# An antibody Fv against a DUF2442 domain protein from Tistrella

The starting design is an antibody Fv that sits across several strands and an adjoining turn of a DUF2442 domain-containing protein from Tistrella. All structures and binding outcomes described here are computer predictions, not measurements.

Target sequence: MVMGAPLPRLAEAEPLDGRRVRLLWMSGETAIVDLAPILASRRIYAPLLGNEALFRGLRIAEWGNAIQWDGDLEISAVWLHRAQCMSCN

Starting design: VH: QITLKESGPTLVKPTQTLTLTCTFSGFSLSTSGISVSWIRQPPGKALEWLALIGFFDIKFNNPSLKSRLTVTKDTSKNQVVLTMTNMDPVDTATYYCARSIVFRGLDYWGQGTLVTVSS VL: DIQMTQSPSSLSTSVGDRVTITCRASQGIYDFLAWYQQKPGKAPKLLIYEASSLQSGVASRFSGSGSGTDFTFTISSLQPEDVATYFCQQQSRSSRTFGQGTKLEIK

Predicted structure:
């Protein structure tokens, strides 16, 4: 995230094979991010690793500030943006 | 059934502001994943993407032209408007509007309108 | 900003030949690449999206491949109606840059 820039907001997300997602940011930038490392990092995400149908049910939060799943699971847009940039390194 | 059509002036003088309207039918900008883009093509040259406005509140401009471009929508009229300031003869081109589907590209295009910038 | 370089700039070949056009991005764009066909005096027509997905209603002789920076567009057997200029477009960065185009003609 660039200093002084607004917080990242998602416009759309699409699940791909594995635990990858296509992302469209409100800035107009797009990326593919592998969520498996994030999903493996916390026990509450274990259902998303074990259940592809649950994973593929992702949706964007009302303000584009997170991706959400049934069961009160979410990953913030800030975390996704950070993960995207770390894989760019 | 899906159509788009560009309208506006065909001749503009240098330094003037260009305003083009895209009127479309067969889809709505309130539909998730749907947007309208503006593209131009100088005679005999490559296509240049200009701007997009669409579902949600998504909109963004080509960074190389960002200070000159404004894009707005009127969802109830099925219209998108492009405004481009400080026109110059190098901006002479055919201007298109086209439907965008998220992650896919520009699947329906208007016929285009030639805009000539000349004194 | 991302530069999109197409090769060749023009190509003249025979009906029935295999045609290959390449597009190179100056930075990685995953699979966010589209191919368009434009005939003289007409608006472009989308052929391929997401690098390799065929748009509905497009003939199966058209195909695309690649990811990252190097992309290929192929016509398996050139037909007379395929005479056109072909453009690639990246959709990963906000500039949505097109390549400069490849003019395809029949000998």
């Amino acid at each position: 995230m660039v200093m002084g820039a607004p917080l990242p907001r998602l416009a759309e997300a699409e699940p791909l094979d594995g635990r990858r997602v296509r992302l469209l940011w409100m800035s107009g930038e797009t990326a593919i991010v592998d969520l498996a490392p994030i999903l493996a990092s916390r026990r509450i995400y274990a259902p998303l690793l074990g259940n592809e149908a649950l994973f593929r049910g992702l949706r964007i939060a009302e303000w584009g500030n997170a991706i959400q799943w049934d069961g009160d699971l979410e990953i913030s847009a800030v975390w996704l943006h950070r993960a995207q940039c770390m894989s760019c390194n | 059934q899906i159509t788009l059509k560009e309208s506006g002036p065909t001749l503009v003088k240098p330094t003037q502001t260009l305003t083009l309207t895209c009127t479309f039918s067969g889809f709505s900008l309130s539909t998730s994943g749907i947007s309208v883009s503006w593209i131009r093509q100088p005679p005999g040259k490559a296509l240049e993407w200009l701007a997009l406005i669409g579902f949600f509140d998504i909109k963004f401009n080509n960074p190389s032209l960002k200070s000159r471009l404004t894009v707005t929508k009127d969802t109830s009229k099925n219209q998108v408007v492009l405004t481009m300031t400080n026109m110059d003869p190098v901006d002479t081109a055919t201007y298109y509007c086209a439907r965008s589907i998220v992650f896919r590209g520009l699947d329906y295009w208007g016929q285009g309108t030639l805009v000539t910038v000349s004194s | 900003d991302i530069q999109m370089t197409q090769s060749p700039s023009s190509l003249s070949t025979s009906v029935g030949d295999r045609v290959t056009i390449t597009c190179r991005a100056s930075q990685g764009i995953y699979d966010f690449l589209a191919w368009y066909q434009q005939k003289p005096g007409k608006a472009p027509k989308l052929l391929i999206y997401e690098a390799s997905s065929l748009q509905s209603g497009v003939a199966s002789r058209f195909s695309g491949s690649g990811s990252g920076t190097d992309f290929t567009f192929t016509i398996s057997s050139l037909q007379p109606e395929d005479v056109a200029t072909y453009f690639c477009q990246q959709q990963s960065r906000s500039s949505r840059t097109f390549g400069q185009g490849t003019k395809l003609e029949i000998k």

Residues are numbered sequentially along each chain, not by an antibody scheme. Binder residues carry VH or VL, and all others belong to the target.

VH makes mostly nonpolar contacts. In CDR-H2, VH F55, VH F56 and VH I58 gather around target A11, while VH F60 lies on the turn at S27 and G28. In CDR-H3, VH V102 and VH F103 cover target L24 and its neighbors. VL is more polar, forming salt bridges with target R22 and E29 and hydrogen bonds along G28 to T30, although two CDR-L1 rings also rest on target A31 and I32.

Each trial applies several swaps to the incumbent, the best design so far, and is judged against it.

## The rings and loops over the target's strands

Trial 1 makes VH I58R and VL S92K, and predicted binding is sharply reduced. In the incumbent, VH I58 lies against target A11, L24 and M26, and VL S92 hydrogen-bonds to the backbone of T30. The variant cannot be placed reliably, so its contacts are unknown. A long, charged side chain may suit neither the nonpolar patch nor the close approach of two backbones.

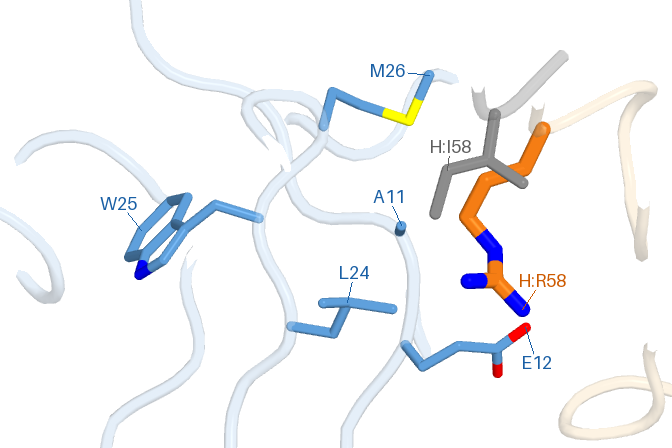
VH I58R near target A11, L24 and M26, with the old side chain in gray, the new one in orange and target residues in blue. These views use one predicted model apiece and draw its polar contacts as dashes; the discussion ignores those that don't recur across predictions.

Trial 2 combines VL Y30F, VL D31F and VL S94N, a set strongly disfavored by the calculation. VL Y30 normally rests on target A31 and I32, VL D31 pairs with R22, and VL S94 meets G28 and E29. No dependable pose emerges. Phenylalanine cannot replace the salt bridge to R22, which is one plausible cost.

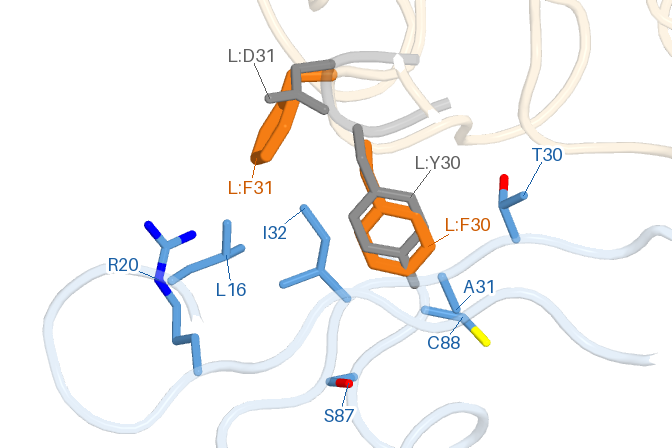
VL Y30F and VL D31F beside target T30, A31 and I32.

With VH F55H and VH F103I, trial 3 is far less likely to bind, by the model. The original rings cover target A11 and the surface formed by E14, R22, L23 and L24, respectively. Where their replacements sit is uncertain, but histidine is more polar, and isoleucine probably cannot span two strands as a flat ring does.

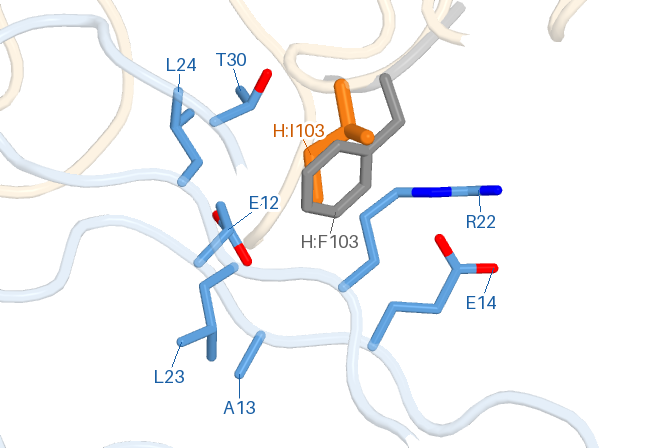
VH F103I over target E14, R22, L23 and L24.

Trial 4 introduces VH G33L, VH V36A and VL Y30N, and predicted affinity is much lower. Of the original residues, only VL Y30 has steady target contacts, with A31 and I32. The variant has no trustworthy pose. Losing that ring could matter, as could shrinking VH V36, which may support CDR-H1 from within.

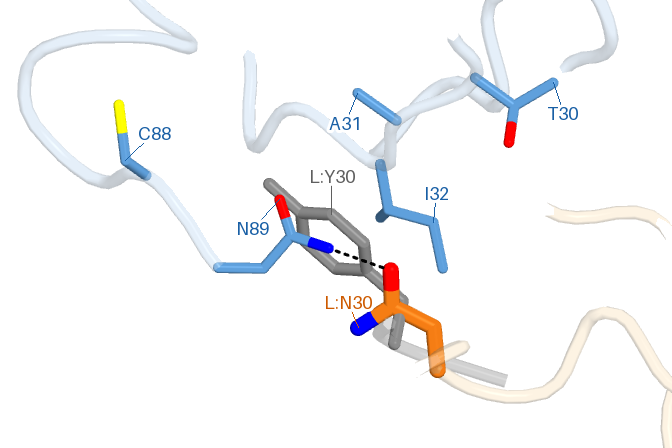
VL Y30N near target A31, I32 and N89.

In trial 5, VH D57G and VL F32Y are predicted to weaken binding greatly. VH D57 only grazes target M26, whereas VL F32 fits against R22, T30, A31 and I32. The new arrangement is unresolved. An added hydroxyl might crowd the ring's site, or glycine might loosen CDR-H2.

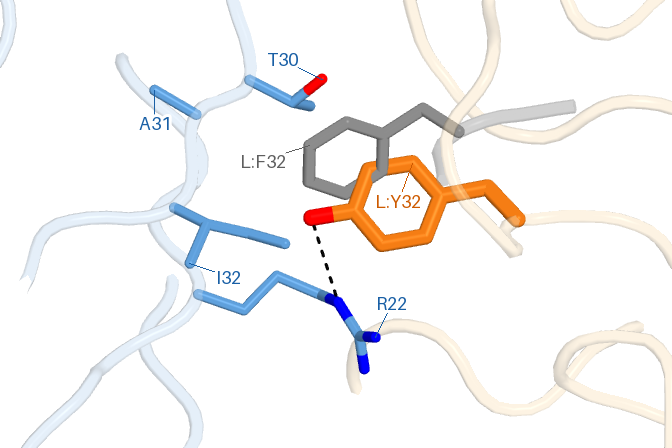
VL F32Y among target R22, T30, A31 and I32.

Trial 6 changes the same positions with VH D57R and VL F32K, and predicted binding again falls steeply. There is no reliable pose to inspect. Lysine removes the aromatic face and would bring a positive charge near target R22, a likely penalty, though the arginine swap may contribute too.

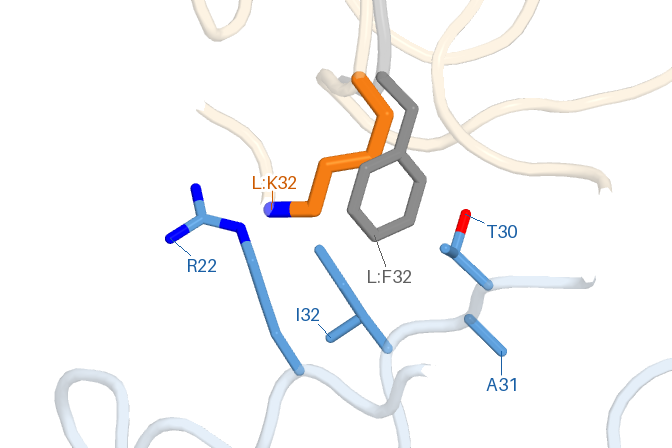
VL F32K laid onto the incumbent's pose, beside target R22, T30 and I32.

## Around target E12, E14 and R22

Trial 7 brings together VH I58T, VL E50Q and VL R93H, and predicted binding is improved. VL E50 forms a salt bridge with target R22 but also lies close to the negative E14. Neutral glutamine still leans on R22 and presumably relieves that repulsion. VL H93 replaces a salt bridge to target E29 with a hydrogen bond, and VH T58 leaves L24 and only brushes A11 and M26. VH F103 also gains contact with target A13. No single swap can take the credit, and all three pass into the new incumbent.

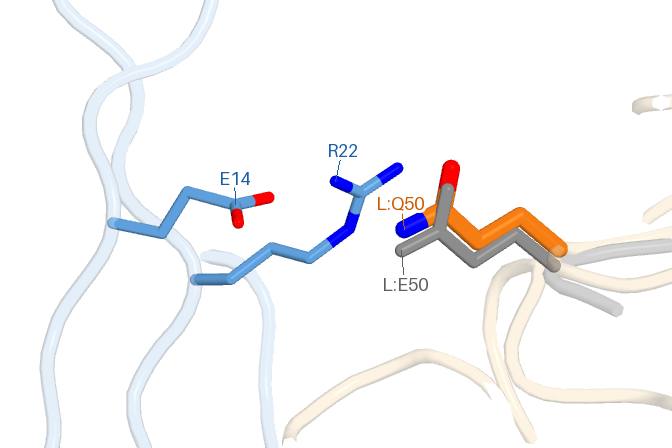
VL E50Q beside target E14 and R22.

Trial 8 pairs VH G33L with VH F55R and is favored by the calculation. In the incumbent, both positions merely skim target E12. Now VH L33 lies against E12 and hydrogen-bonds to it through the backbone, while VH R55 gives it a salt bridge. Surrounding this glutamate with complementary partners plausibly explains the gain. Nearby, VH D57 pairs with target R9 and VH T58 settles on A11, although VH F60 leaves M26. Both swaps are kept, so the leucine that was part of trial 4 is acceptable in this setting.

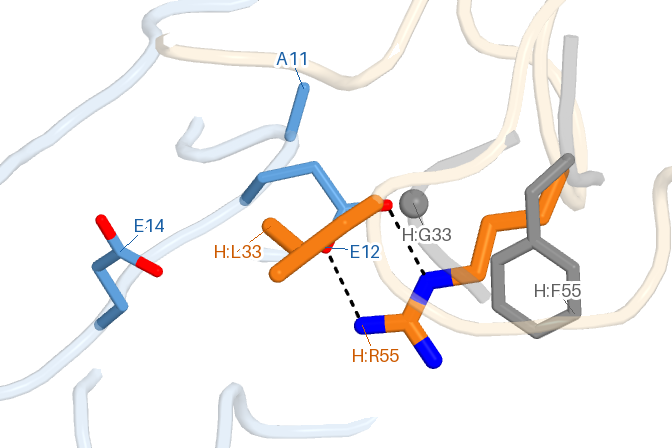
VH F55R and VH G33L near target A11, E12 and E14.

Trial 9 applies VH K59H, VH F60S, VH V102L and VL D31P, and predicted affinity drops a long way. VH K59 hardly meets the target, but VH F60 covers L24, S27 and G28, VH V102 contacts E12 and L24, and VL D31 pairs with R22. The variant's placement is uncertain. Removing both a ring and a salt bridge could account for the loss, so little can be concluded about the leucine.

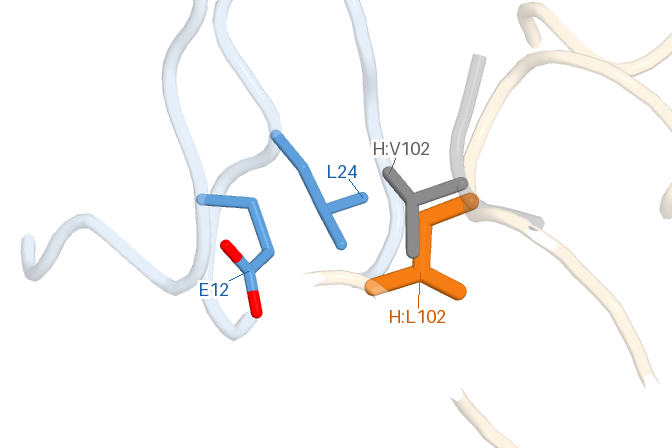
VH V102L laid onto the incumbent's pose, with target E12 and L24.

## The turn at target G28 and the neighboring strands

Trial 10, VH I101R with VL R96Y, is heavily disfavored by the calculation. VH position 101 has no steady target contact before or after. VL Y96 preserves the hydrogen bond to the backbone of target G28 and adds packing there. Elsewhere, VH R104 gains a salt bridge to target E14 and VH F60 regains M26, while VH T58 loses A11 and VL S94 loses its packing on G28. These mixed changes do not explain so large a drop.

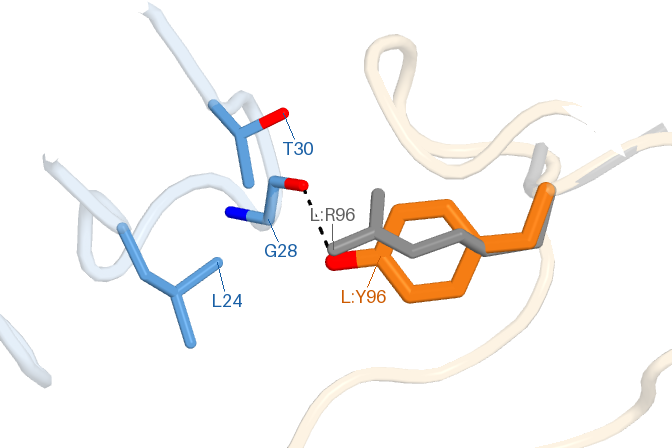
VL R96Y near target L24, G28 and T30.

Trial 11 makes VH V102I, VL Y30V, VL S94A and VL R96Y, which together are predicted to strengthen binding. VH I102 keeps target E12 and L24 with a slightly larger nonpolar side chain. VL A94 stays on G28, and its backbone now bonds to that of G28 in place of the earlier bond to E29. VL V30 gives up the tyrosine's packing and only grazes target I32, while VL Y96 drops the bond to G28 and lightly touches L24.

The wider interface shifts too. VH L33 reaches target E14 and VH F56 reaches I60 and E62, as VL loses contacts with A31, R22 and T30. Better seating of VH may outweigh those losses. All four swaps enter the incumbent. Their inclusion of VL R96Y casts suspicion on VH I101R in trial 10, though the backgrounds differ.

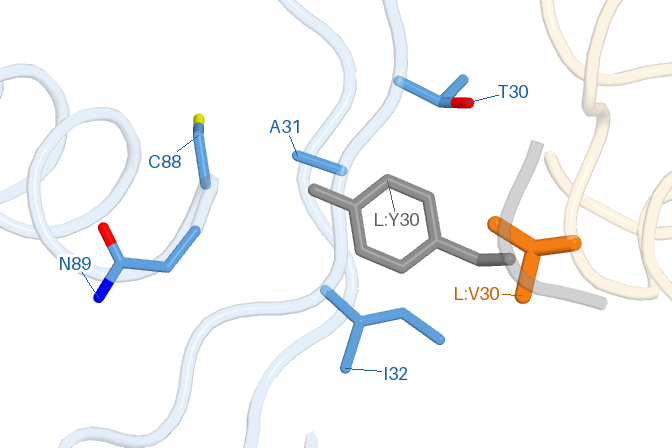
VL Y30V near target A31, I32 and N89.

Trial 12 tries VH L33K, VH F60L and VH F103V, and predicted binding is greatly reduced. In the incumbent, VH L33 lies on target E12 and E14, VH F60 on L24, M26 and G28, and VH F103 across A13, E14, R22 to L24 and T30. No credible pose is found. Lysine might seem suited to the glutamates, but any benefit may be swamped by replacing two broad rings with smaller side chains.

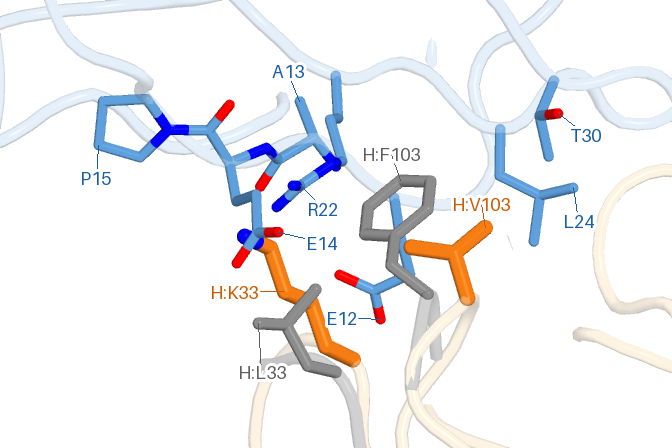
VH F103V and VH L33K laid onto the incumbent's pose, near target E12, E14, R22 and L24.

After VH S32G and VL Y96V in trial 13, predicted affinity is lower. Glycine loses the serine's hydrogen bond to target E12, and valine loses the tyrosine's light touch on L24. Packing also thins at target E12, T30 and I32, though VL Q50 returns to R22. The missing hydrogen bond is a reasonable explanation, but the tyrosine may also support neighboring loops.

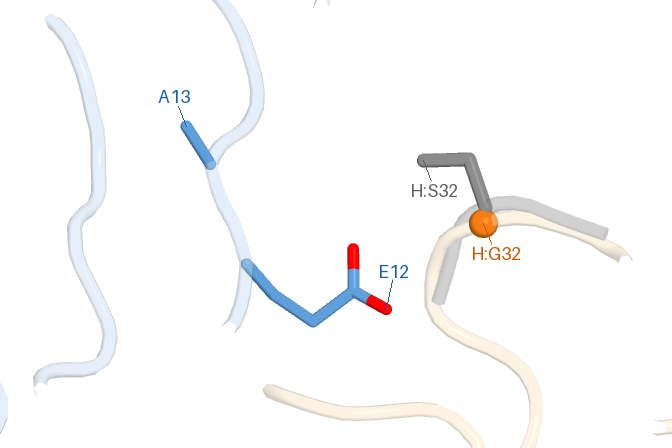
VH S32G beside target E12 and A13.

Trial 14 reverses two earlier swaps with VH I102V and VL A94S, leaving a design less likely to bind, by the model. VH position 102 still meets target E12 and L24, and VL position 94 keeps its packing and backbone bond at G28. The contacts therefore do not explain the difference, although the result suggests that at least one of these positions contributes to the gain in trial 11.

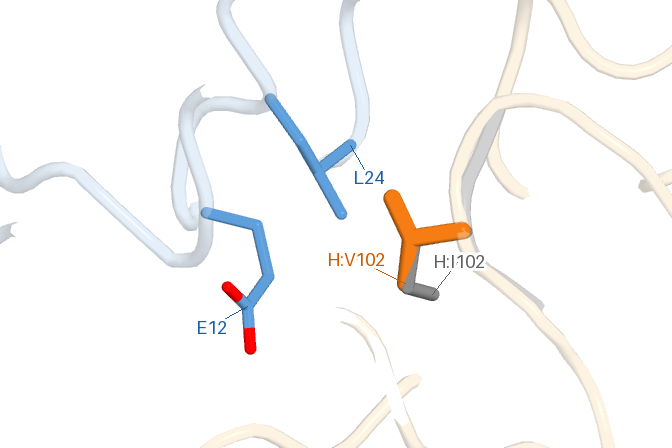
VH I102V against target E12 and L24.

## The CDR-H2 rim and the center around target L24

Trial 15 combines VH F56A, VH I102N, VL F32Q and VL S92G and is predicted to weaken binding severely. VH A56 no longer reaches target I60 or E62, VH N102 keeps L24 but loses E12, and VL Q32 leaves I32 and only skims R22 and T30. VL G92 retains the bond between its backbone and that of T30 but loses the other hydrogen bond there. Despite new contacts at the turn, the broad loss of nonpolar packing is the likely cause.

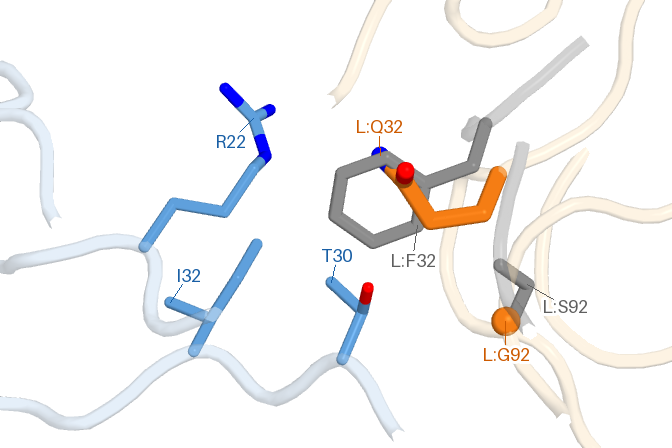
VL S92G and VL F32Q near target R22, T30 and I32.

With VH S32T and VH F56Y in trial 16, predicted binding is essentially unchanged. Threonine keeps the hydrogen bond to target E12 and tyrosine keeps a ring on I60 and E62, although VH R55 loses its packing against E12. Both swaps appear to preserve the useful chemistry, but neither is carried forward.

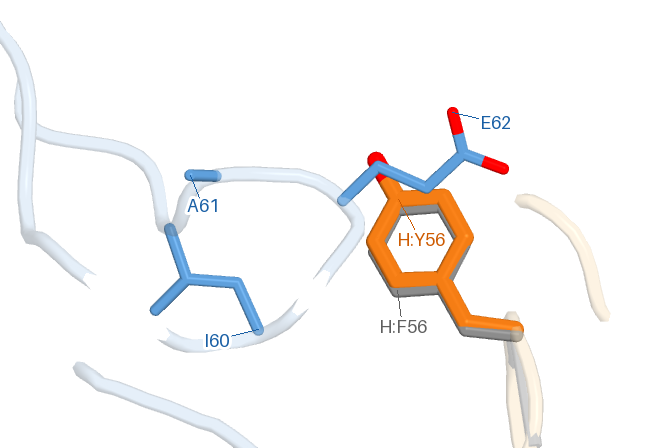
VH F56Y beside target I60, A61 and E62.

Trial 17 makes VH R55F, VH F60Y, VL V30L and VL Q50E, and the calculation strongly disfavors it. In the incumbent, VH R55 pairs with target E12 and touches I60, VH F60 covers L24, M26 and G28, and the two VL residues make only glancing contacts. The variant's pose is unreliable. Removing the partner of E12 while restoring an acid near E14 plausibly spoils the charge match, though the other swaps may add to the loss.

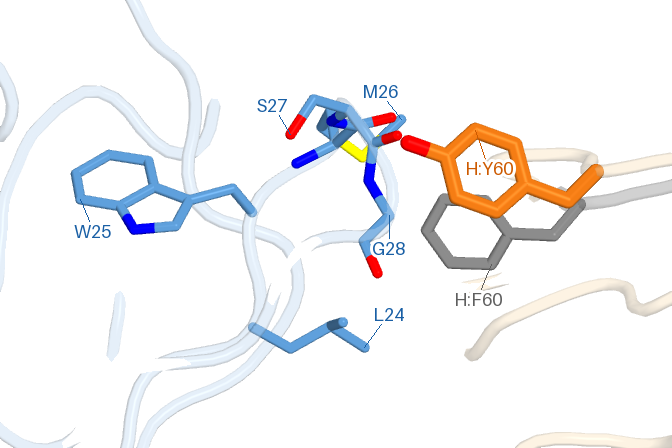
VH F60Y laid onto the incumbent's pose, near target L24, M26 and G28.

Trial 18 introduces VH F60Y, VH F103G and VL D31N, and predicted affinity is far lower. Glycine removes the ring spanning the target's strands, asparagine removes the charge paired with R22, and tyrosine adds a hydroxyl to the ring that covers L24 and M26. Without a dependable pose, the missing VH F103 ring is a leading suspect but cannot be singled out.

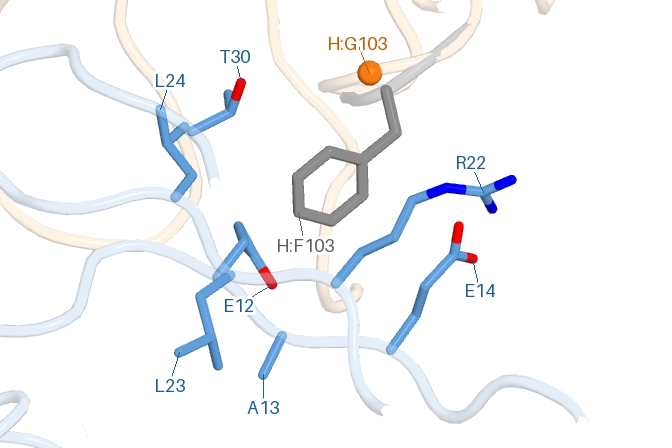
VH F103G laid onto the incumbent's pose, over target E14, R22, L24 and T30.

## The interface as a whole

The best design is the incumbent from trial 11, with a confidently modelled interface and predicted binding far stronger than at the start. It carries G33L, F55R, I58T and V102I in VH, and Y30V, E50Q, R93H, S94A and R96Y in VL.

Final design: VH: QITLKESGPTLVKPTQTLTLTCTFSGFSLSTSLISVSWIRQPPGKALEWLALIGRFDTKFNNPSLKSRLTVTKDTSKNQVVLTMTNMDPVDTATYYCARSIIFRGLDYWGQGTLVTVSS VL: DIQMTQSPSSLSTSVGDRVTITCRASQGIVDFLAWYQQKPGKAPKLLIYQASSLQSGVASRFSGSGSGTDFTFTISSLQPEDVATYFCQQQSHASYTFGQGTKLEIK

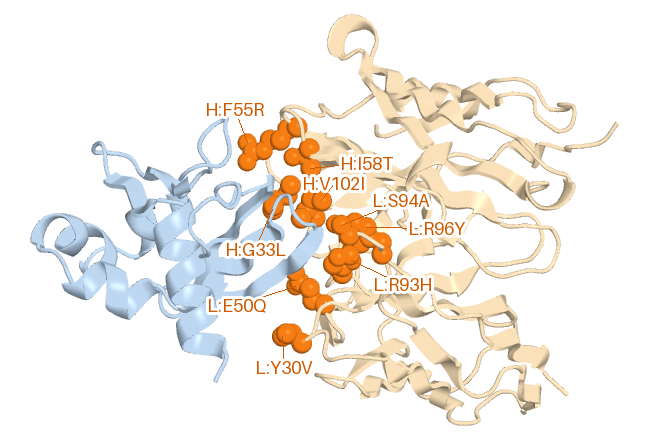
The whole final complex, with the target in pale blue, the binder in pale orange and side chains that differ from the start as orange spheres.

Since every trial changes several residues, preferences at single positions remain inferences. The predictions favor a nonpolar center over target L24, built from VH F60, VH I102 and VH F103, with VL F32 alongside on R22, T30 and I32. At the rim, either phenylalanine or tyrosine at VH 56 suits target I60 and E62.

Around that center, they favor matched polar partners. Target E12 takes a small hydroxyl side chain at VH 32, leucine at VH 33 and arginine at VH 55. Target R9 and R22 pair with the acids VH D57 and VL D31, while VL 50, close to both R22 and E14, appears better neutral. Along target G28 to T30, the small VL S92 and VL A94 make backbone hydrogen bonds, and VH-independent contact with E29 comes from VL H93.

The predictions argue against shrinking the central rings, putting charges on the nonpolar patch, removing the acid at VL 31, or restoring one beside target E14. Salt bridges are not all equally worth keeping: the favored design gives up those at VL 50 and VL 93 while preserving its aromatic center and building up its contacts with target E12.